Client: This site on a PDZ domain-containing protein mixes exposed aromatic rings, loop backbone and opposite charges lying close together. How does a nanobody satisfy them all?

The target sequence is: MQKRLLFLSFWRPTADPAQFSYSQDPEEVQLTKGSLGVGLALDGGRGSVFGDRPIVVKRIFEGGSAARSGRVKVGDQVLAIDGIDVTGMSYLEATKTLRSRPQGPITMIIRSRLL

The starting nanobody is: QVQLVESGGGSVQAGGSLRLSCAASGNTSSIDYMGWFRQGPGKEREGVASIDLDLGIRYYTDSVKGRFTISQDNAKNTIYLQMNSLKPEDTAMYFCAGQVPTDVGGDEHEKTIYWGRGTQVTVSS

Computed backbone of the complex, before any changes:
Amino acid sequence: MQKRLLFLSFWRPTADPAQFSYSQDPEEVQLTKGSLGVGLALDGGRGSVFGDRPIVVKRIFEGGSAARSGRVKVGDQVLAIDGIDVTGMSYLEATKTLRSRPQGPITMIIRSRLL
Amino acid sequence: QVQLVESGGGSVQAGGSLRLSCAASGNTSSIDYMGWFRQGPGKEREGVASIDLDLGIRYYTDSVKGRFTISQDNAKNTIYLQMNSLKPEDTAMYFCAGQVPTDVGGDEHEKTIYWGRGTQVTVSS
């Protein structure tokens, strides 16, 4: 315990506003969670070593449900998973929320990244 | 495994400039985030600037905005910190950090943070 925790103060860096934006209107997307998941990985969140950031889609795995839907892309912000609001969560909390969903349909609320 | 090596530190008078480099080696294609942190005498380490290597989004702490610029090379294995208009309060050991996600199964991955050994920046008045 004593030597492991590299404790950094929470810091809230800001991105240059011209670098990205999100759609104003959230969109509902239905994905299917199989035994290997929905086929995407999240990133960001509160308390990140590199500063607080939105929960976003980081990777979409080829052949997975997310890829087949065509409705999500890398950089999209995730607002909710099966009605559970993730916008205030850490990376670990958001990932556990996604991982804890039963196999079958999963509903996500997203905002599309506009560049 | 990833190794990070900082360079470019040194002494400069207030108002001057320095350019730090952080070279990554090893499994560098797995790094998805890199950044600069600093620790002044008797202070805790604090974040300075970071960059999402996949999306190119750059982040800065307020005290360096407009003075410092983080950038990356095309191979995404080296990042830089251009430090302009340096002030004595910028005096610190500057550390590079890199984040590597490692799959643990399903839609989850662990995040490992690698740190460089640091490079000293000293700004005299």
């Amino acid at each position: 315990m004593q030597k492991r925790l590299l404790f950094l103060s929470f810091w809230r860096p800001t991105a240059d506003p011209a670098q990205f934006s999100y759609s104003q209107d959230p969109e509902e997307v239905q994905l299917t969670k199989g035994s290997l998941g929905v086929g995407l990985a999240l990133d960001g969140g509160r308390g990140s070593v590199f500063g607080d950031r939105p929960i976003v889609v980081k990777r979409i795995f080829e052949g997975g449900s997310a890829a087949r839907s065509g409705r999500v892309k890398v950089g999209d912000q995730v607002l909710a998973i099966d009605g559970i609001d993730v916008t205030g969560m850490s990376y670990l909390e958001a990932t556990k929320t996604l991982r804890s969903r039963p196999q079958g349909p999963i509903t996500m609320i997203i905002r599309s990244r506009l560049l | 495994q990833v190794q990070l090596v900082e360079s470019g530190g040194g002494s400069v008078q207030a108002g001057g400039s320095l350019r730090l480099s952080c070279a990554a080696s090893g499994n560098t294609s797995s790094i998805d985030y890199m950044g600069w942190f600093r620790q002044g005498p008797g202070k805790e380490r604090e974040g300075v600037a970071s960059i999402d290597l996949d999306l190119g989004i750059r982040y800065y702490t307020d005290s360096v905005k407009g003075r410092f610029t983080i950038s990356q090379d095309n191979a995404k294995n080296t990042i830089y910190l251009q430090m302009n208009s340096l002030k004595p309060e910028d005096t610190a050991m500057y550390f590079c950090a890199g984040q590597v996600p490692t799959d643990v199964g399903g839609d989850e991955h662990e995040k490992t943070i690698y740190w460089g050994r640091g490079t000293q920046v000293t700004v005299s008045s």

Consultant: Every structure and outcome here is a computed prediction, with no measurement behind it. Numbering runs sequentially along each chain, without an antibody scheme. Initially, binder Y33, F37, S50, A97 and Q99 surround target F50, CDR2 acids pair with target K58, and CDR3 reaches the target's G37 loop. Each candidate is compared with the reference, the best design so far.

Client: Gain, loss or no change from Y33W with Y59H?

Consultant: A large predicted loss. Binder Y33 in CDR1 lies against target F50 and hydrogen-bonds to target R53, while Y59 in CDR2 covers target P13, A15 and R53. The candidate cannot be placed reliably, and neither ring change can be blamed separately.

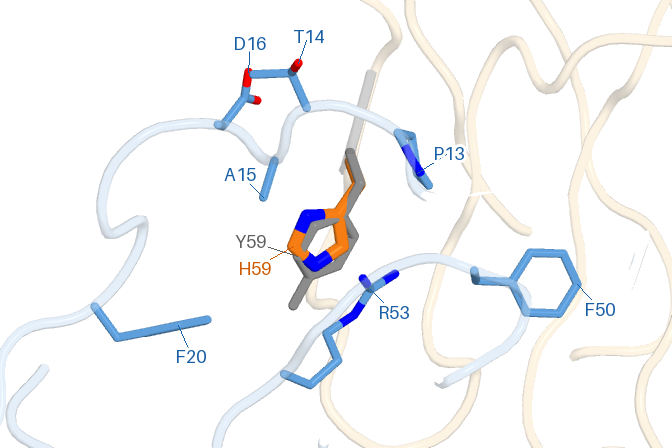
Y59H near target P13, A15 and R53, with the old side chain gray, the new one orange and target residues blue. Each close-up shows one of several predicted models, with close polar atoms joined by dashes; only those that persist from model to model count as bonds in the text.

Client: Suppose someone swaps in D32H and L55I. Is that an upgrade?

Consultant: No, a steep predicted downgrade. In CDR1, D32 touches target K58 but sits near the like-charged target D43; L55 in CDR2 only grazes the target. Easing that repulsion sounds helpful, yet the pair yields no dependable binding arrangement.

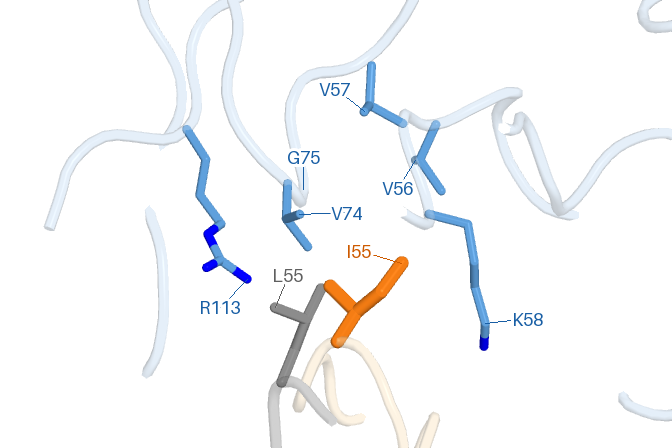
L55I beside target K58, V74, G75 and R113.

Client: Does D52L gain or lose affinity against the reference?

Consultant: It loses heavily in predicted affinity. Binder D52 in CDR2 forms a salt bridge with target K58. Leucine cannot, and no convincing complex emerges, suggesting that the negative charge is useful despite target D43 nearby.

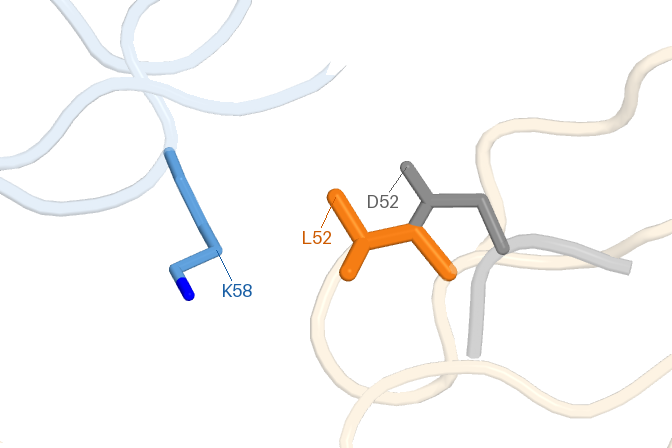
D52L beside target K58.

Client: Gain, loss or no change from G56W?

Consultant: Essentially no predicted change. Both glycine and tryptophan at this CDR2 position only brush target Q19. Binder L55 picks up contacts with target G75 and R113, to no clear benefit, so the starting design remains the reference.

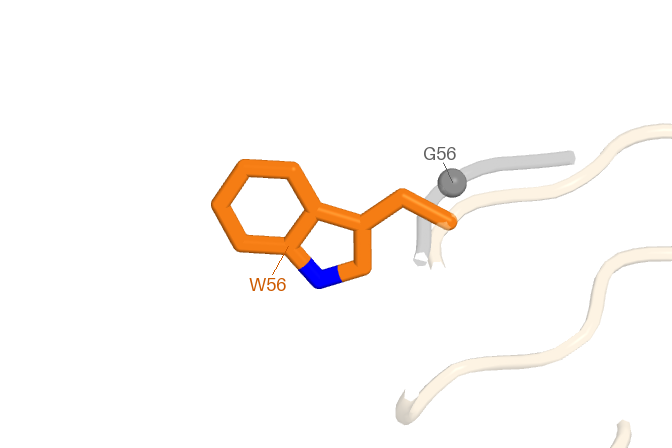
G56W, with no target residue close enough to draw.

Client: Would R58K with D107F be an upgrade?

Consultant: No, a severe modelled downgrade, with no reliable placement. Binder R58 bonds to target Q19 through its backbone, which lysine shares. D107 in CDR3 hydrogen-bonds to the backbone of target V38, G39 and L40. A phenyl ring cannot do that, making it the likelier culprit, though the pairing leaves this unproven.

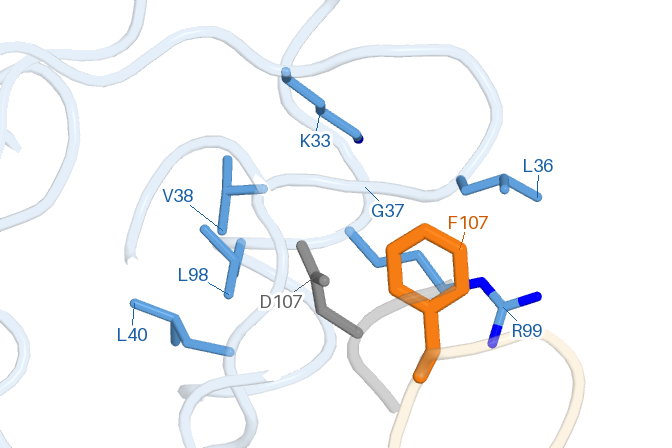
D107F laid onto the earlier design's pose, near target G37, V38 and L40.

Client: Explain whether D103R gains or loses affinity.

Consultant: It gains predicted affinity. In CDR3, D103 scarcely reaches target R59, whereas arginine hydrogen-bonds to the backbone of target L36. Binder D54 also gains a salt bridge with target R59, and binder D32 and Y33 add contacts with target K58. Longer reach and these adjustments may both help. D103R joins the reference.

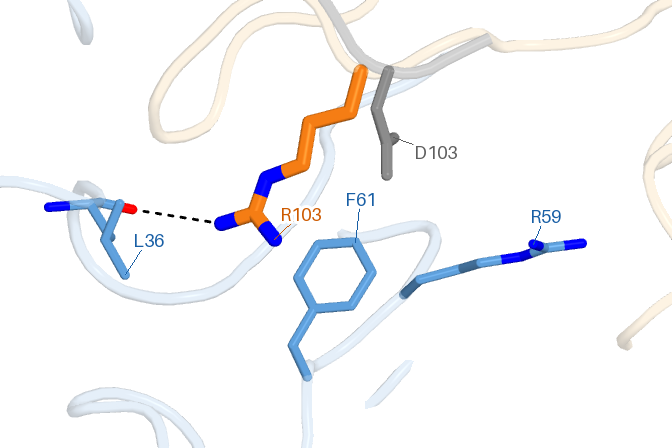
D103R with target L36, R59 and F61.

Client: Gain, loss or no change from E108R?

Consultant: A predicted loss. E108 in CDR3 rests on target T95 and forms a salt bridge with target R99, both helical residues. Arginine holds no steady contact and the binder shifts, plausibly because attraction becomes repulsion.

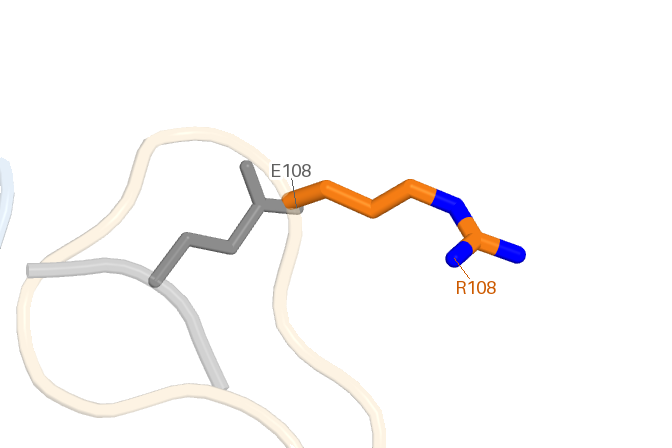
E108R, with the old binder laid onto the new pose and no target residue close enough to draw.

Client: Suppose D54E and D107L go in together. An upgrade?

Consultant: No, a large predicted downgrade. Binder D54 bridges to target K58 and R59, but glutamate only skims that lysine. Leucine at binder 107 gives up the hydrogen bonds to the target loop and finds no lasting replacement. Two polar attachments suffer at once, so their shares are unknown.

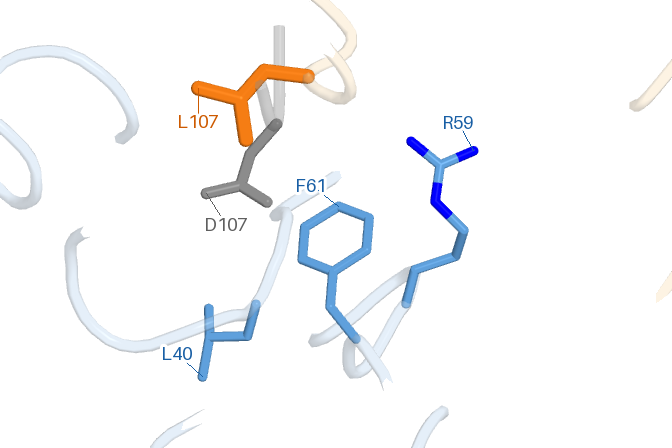
D107L near target L40, R59 and F61, with the old binder laid onto the new pose.

Client: Does Q99R with G106P gain or lose affinity?

Consultant: It gains, by prediction. Arginine at binder 99 keeps glutamine's contact with target F50 and adds a salt bridge to target D43, despite target K58 nearby. Proline at binder 106 settles against target L36, which glycine hardly touches, and may stiffen CDR3. Binder R103 loses its bond to that leucine. Either substitution could drive the gain, and both carry forward.

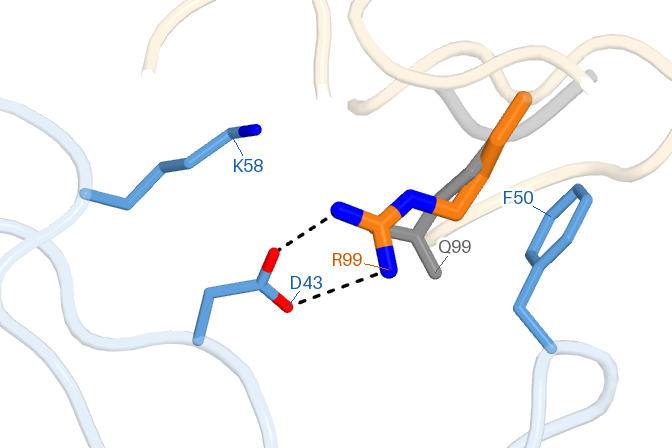
Q99R among target D43, F50 and K58.

Client: Gain, loss or no change from G35D with L55I?

Consultant: A large computed loss. Binder G35 in CDR1 lies just beside target F50, and aspartate makes no stable contact there. Binder 55 moves from target V74 and G75 to target K58 as the pose shifts. A charge beside the aromatic patch may be costly, but L55I could also contribute.

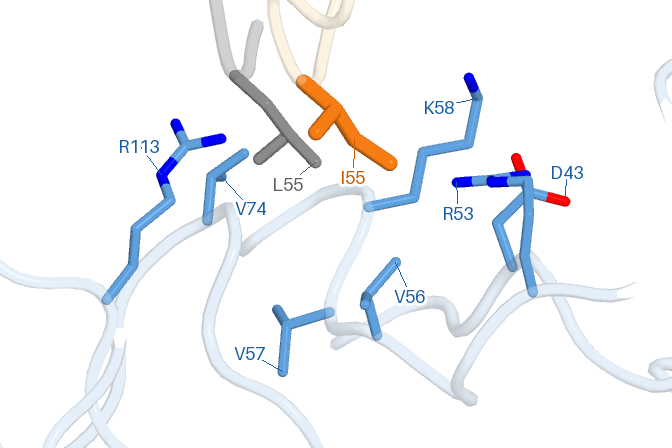
L55I near target K58, V74 and R113.

Client: Would swapping in D52S and L55Q be an upgrade?

Consultant: No, a major predicted downgrade, without a trustworthy pose. Serine removes the charge that pairs with target K58, and glutamine puts a polar group where binder L55 meets target V74 and G75. This agrees with D52L, though it does not isolate the serine.

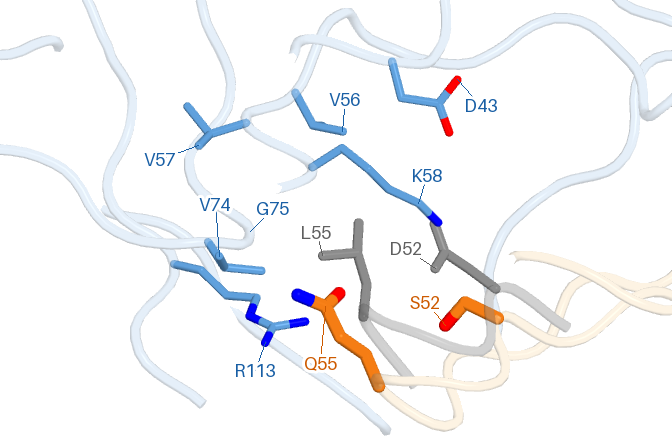
L55Q and D52S laid onto the earlier design's pose, near target D43, K58, V74 and R113.

Client: Explain whether Y33A with R103G gains or loses affinity.

Consultant: It loses a great deal of predicted affinity. Alanine still touches target F50 but cannot make tyrosine's hydrogen bond to target R53. Glycine removes the contact binder R103 now makes with target F61, and binder P106 and D107 lose some loop packing. Either truncation could be responsible.

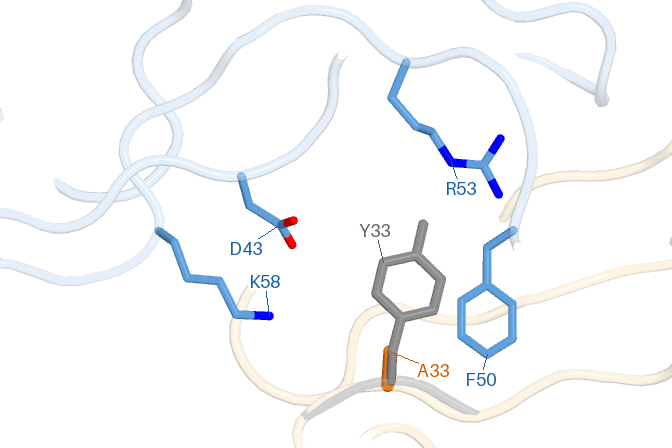
Y33A with target D43, F50, R53 and K58.

Client: Gain, loss or no change from I57V with H109L?

Consultant: A predicted gain, and both enter the reference. In CDR2, valine touches target Q19 where isoleucine meets target F20. In CDR3, leucine trades histidine's contact with target F61 for target A41 and K58, keeping the backbone hydrogen bond to target Y91. An aliphatic group may suit alanine's methyl and lysine's carbon chain, though the credit cannot be divided.

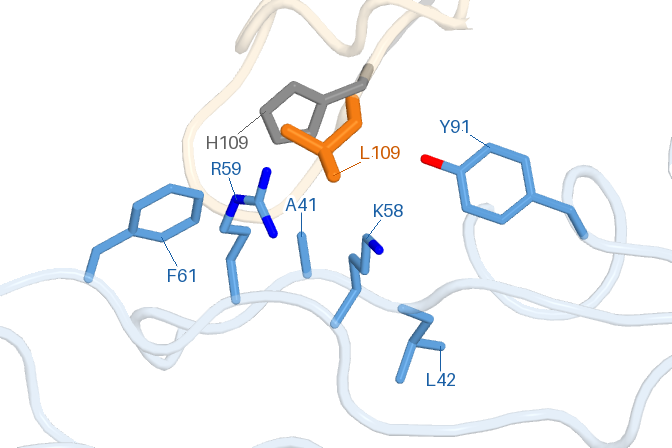
H109L among target A41, K58, F61 and Y91.

Client: Suppose someone swaps in Y33M. Is that an upgrade?

Consultant: No, more of a wash in the prediction, so tyrosine stays. In this reference, binder Y33 no longer hydrogen-bonds to target R53 and simply leans on target F50. Methionine does likewise, suggesting that a sizeable hydrophobic side chain suffices.

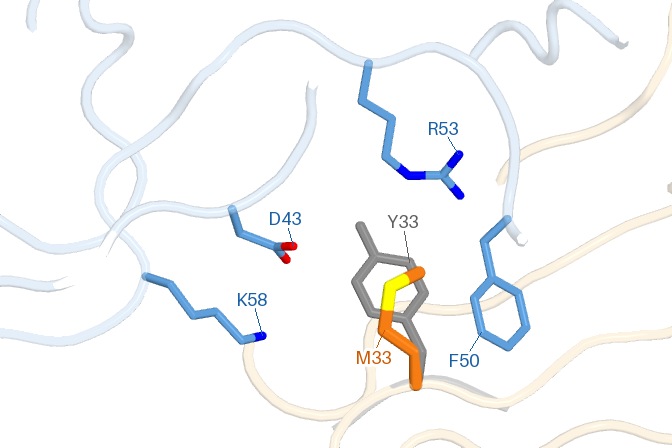
Y33M with target D43, F50, R53 and K58.

Client: Does D52T gain or lose affinity against the reference?

Consultant: Predicted affinity falls sharply. Threonine loses the salt bridge to target K58 and finds no steady partner. The binder shifts, and its F37 comes off target F50. A small polar group apparently cannot stand in for the charge.

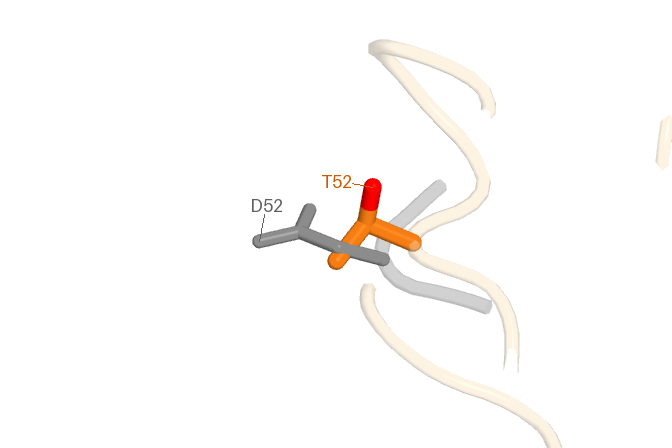
D52T, with the old binder laid onto the new pose and no target residue near enough to show.

Client: Gain, loss or no change from D52E?

Consultant: No real predicted change, and aspartate stays. Glutamate only grazes target K58, and binder D54 loses its bridge to that lysine too. Since the neutral replacements fare so poorly, negative charge in this area may matter more than a particular salt bridge.

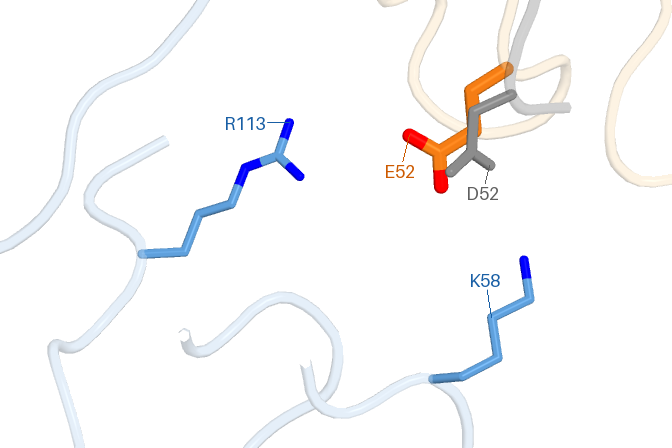
D52E near target K58 and R113.

Client: Would R103M be an upgrade?

Consultant: No, a predicted downgrade. Methionine lies against target F61 just as arginine does, so the contacts do not explain the difference.

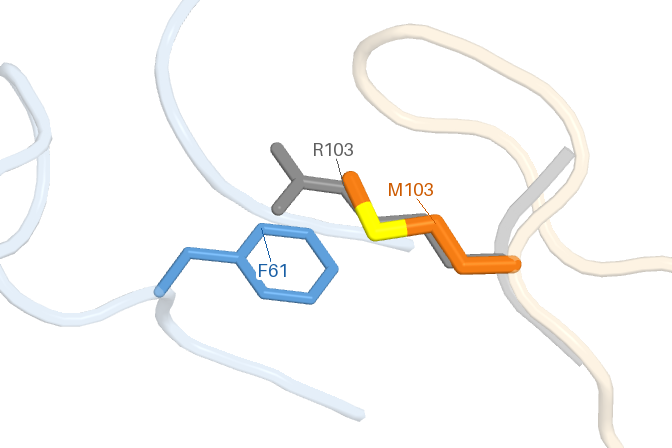
R103M beside target F61.

Client: Explain whether G98E with E108P gains or loses affinity.

Consultant: It is expected to lose substantially. Binder G98 in CDR3 sits at the edge of target F50, where glutamate finds no stable contact. Proline at binder 108 gives up target T95 and the bridge to target R99, merely brushing target Y91, and the pose shifts. The lost acid echoes E108R, but the added charge or a constrained backbone could also hurt.

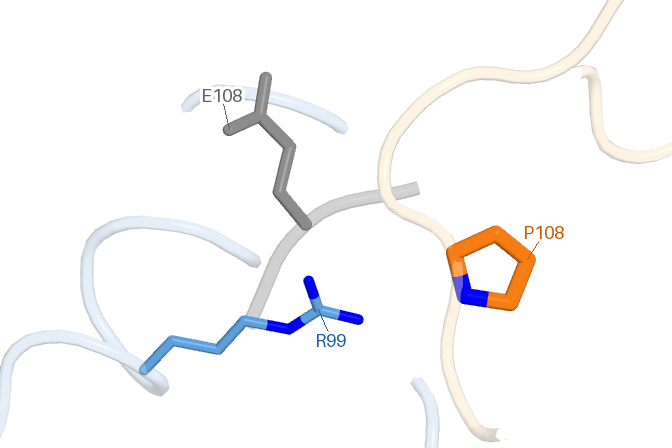
E108P near target R99, with the old binder laid onto the new pose.

Client: Gain, loss or no change from S50I?

Consultant: About no change in predicted binding, so serine stays. At this CDR2 position, isoleucine keeps the contact with target F50 and adds target W11, but loses serine's hydrogen bond to target R53. Binder Y33 bonds to that arginine instead, so the exchanges may balance.

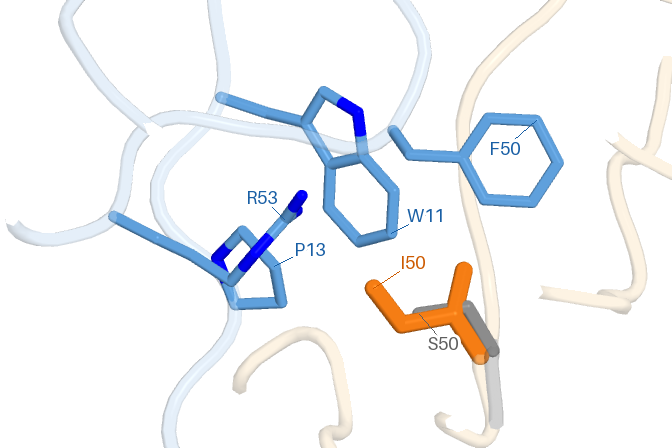
S50I among target W11, P13, F50 and R53.

Client: Which design comes out best overall?

Consultant: The one carrying I57V, Q99R, D103R, G106P and H109L. It is predicted to be far better than the start, with a confidently modelled interface.

Its sequence is: QVQLVESGGGSVQAGGSLRLSCAASGNTSSIDYMGWFRQGPGKEREGVASIDLDLGVRYYTDSVKGRFTISQDNAKNTIYLQMNSLKPEDTAMYFCAGRVPTRVGPDELEKTIYWGRGTQVTVSS

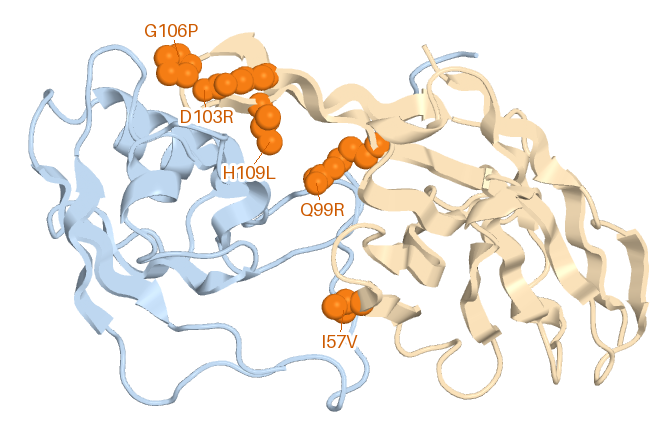
The whole final complex, with the target pale blue, the binder pale orange and side chains that differ from the start as orange spheres.

Client: What does this target want from a binder?

Consultant: The predictions most clearly favor an acid at binder 52 near target K58, glutamate at binder 108 facing target R99, and arginine at binder 103 beside target F61. Paired substitutions also suggest keeping binder D107 against the target's loop backbone and binder D54 by target K58 and R59.

Around target F50, they favor hydrophobic cover, with tyrosine or methionine at binder 33 and either serine or isoleucine tolerated at binder 50. Binder R99, reaching target D43, is favored together with binder P106 on target L36. So is binder L109, on target A41 and K58, together with binder V57.

They disfavor neutral replacements at binder 52, charge reversal at 108 and methionine at 103. More tentatively, they argue against hydrophobic groups at binder 107 and new acids beside target F50.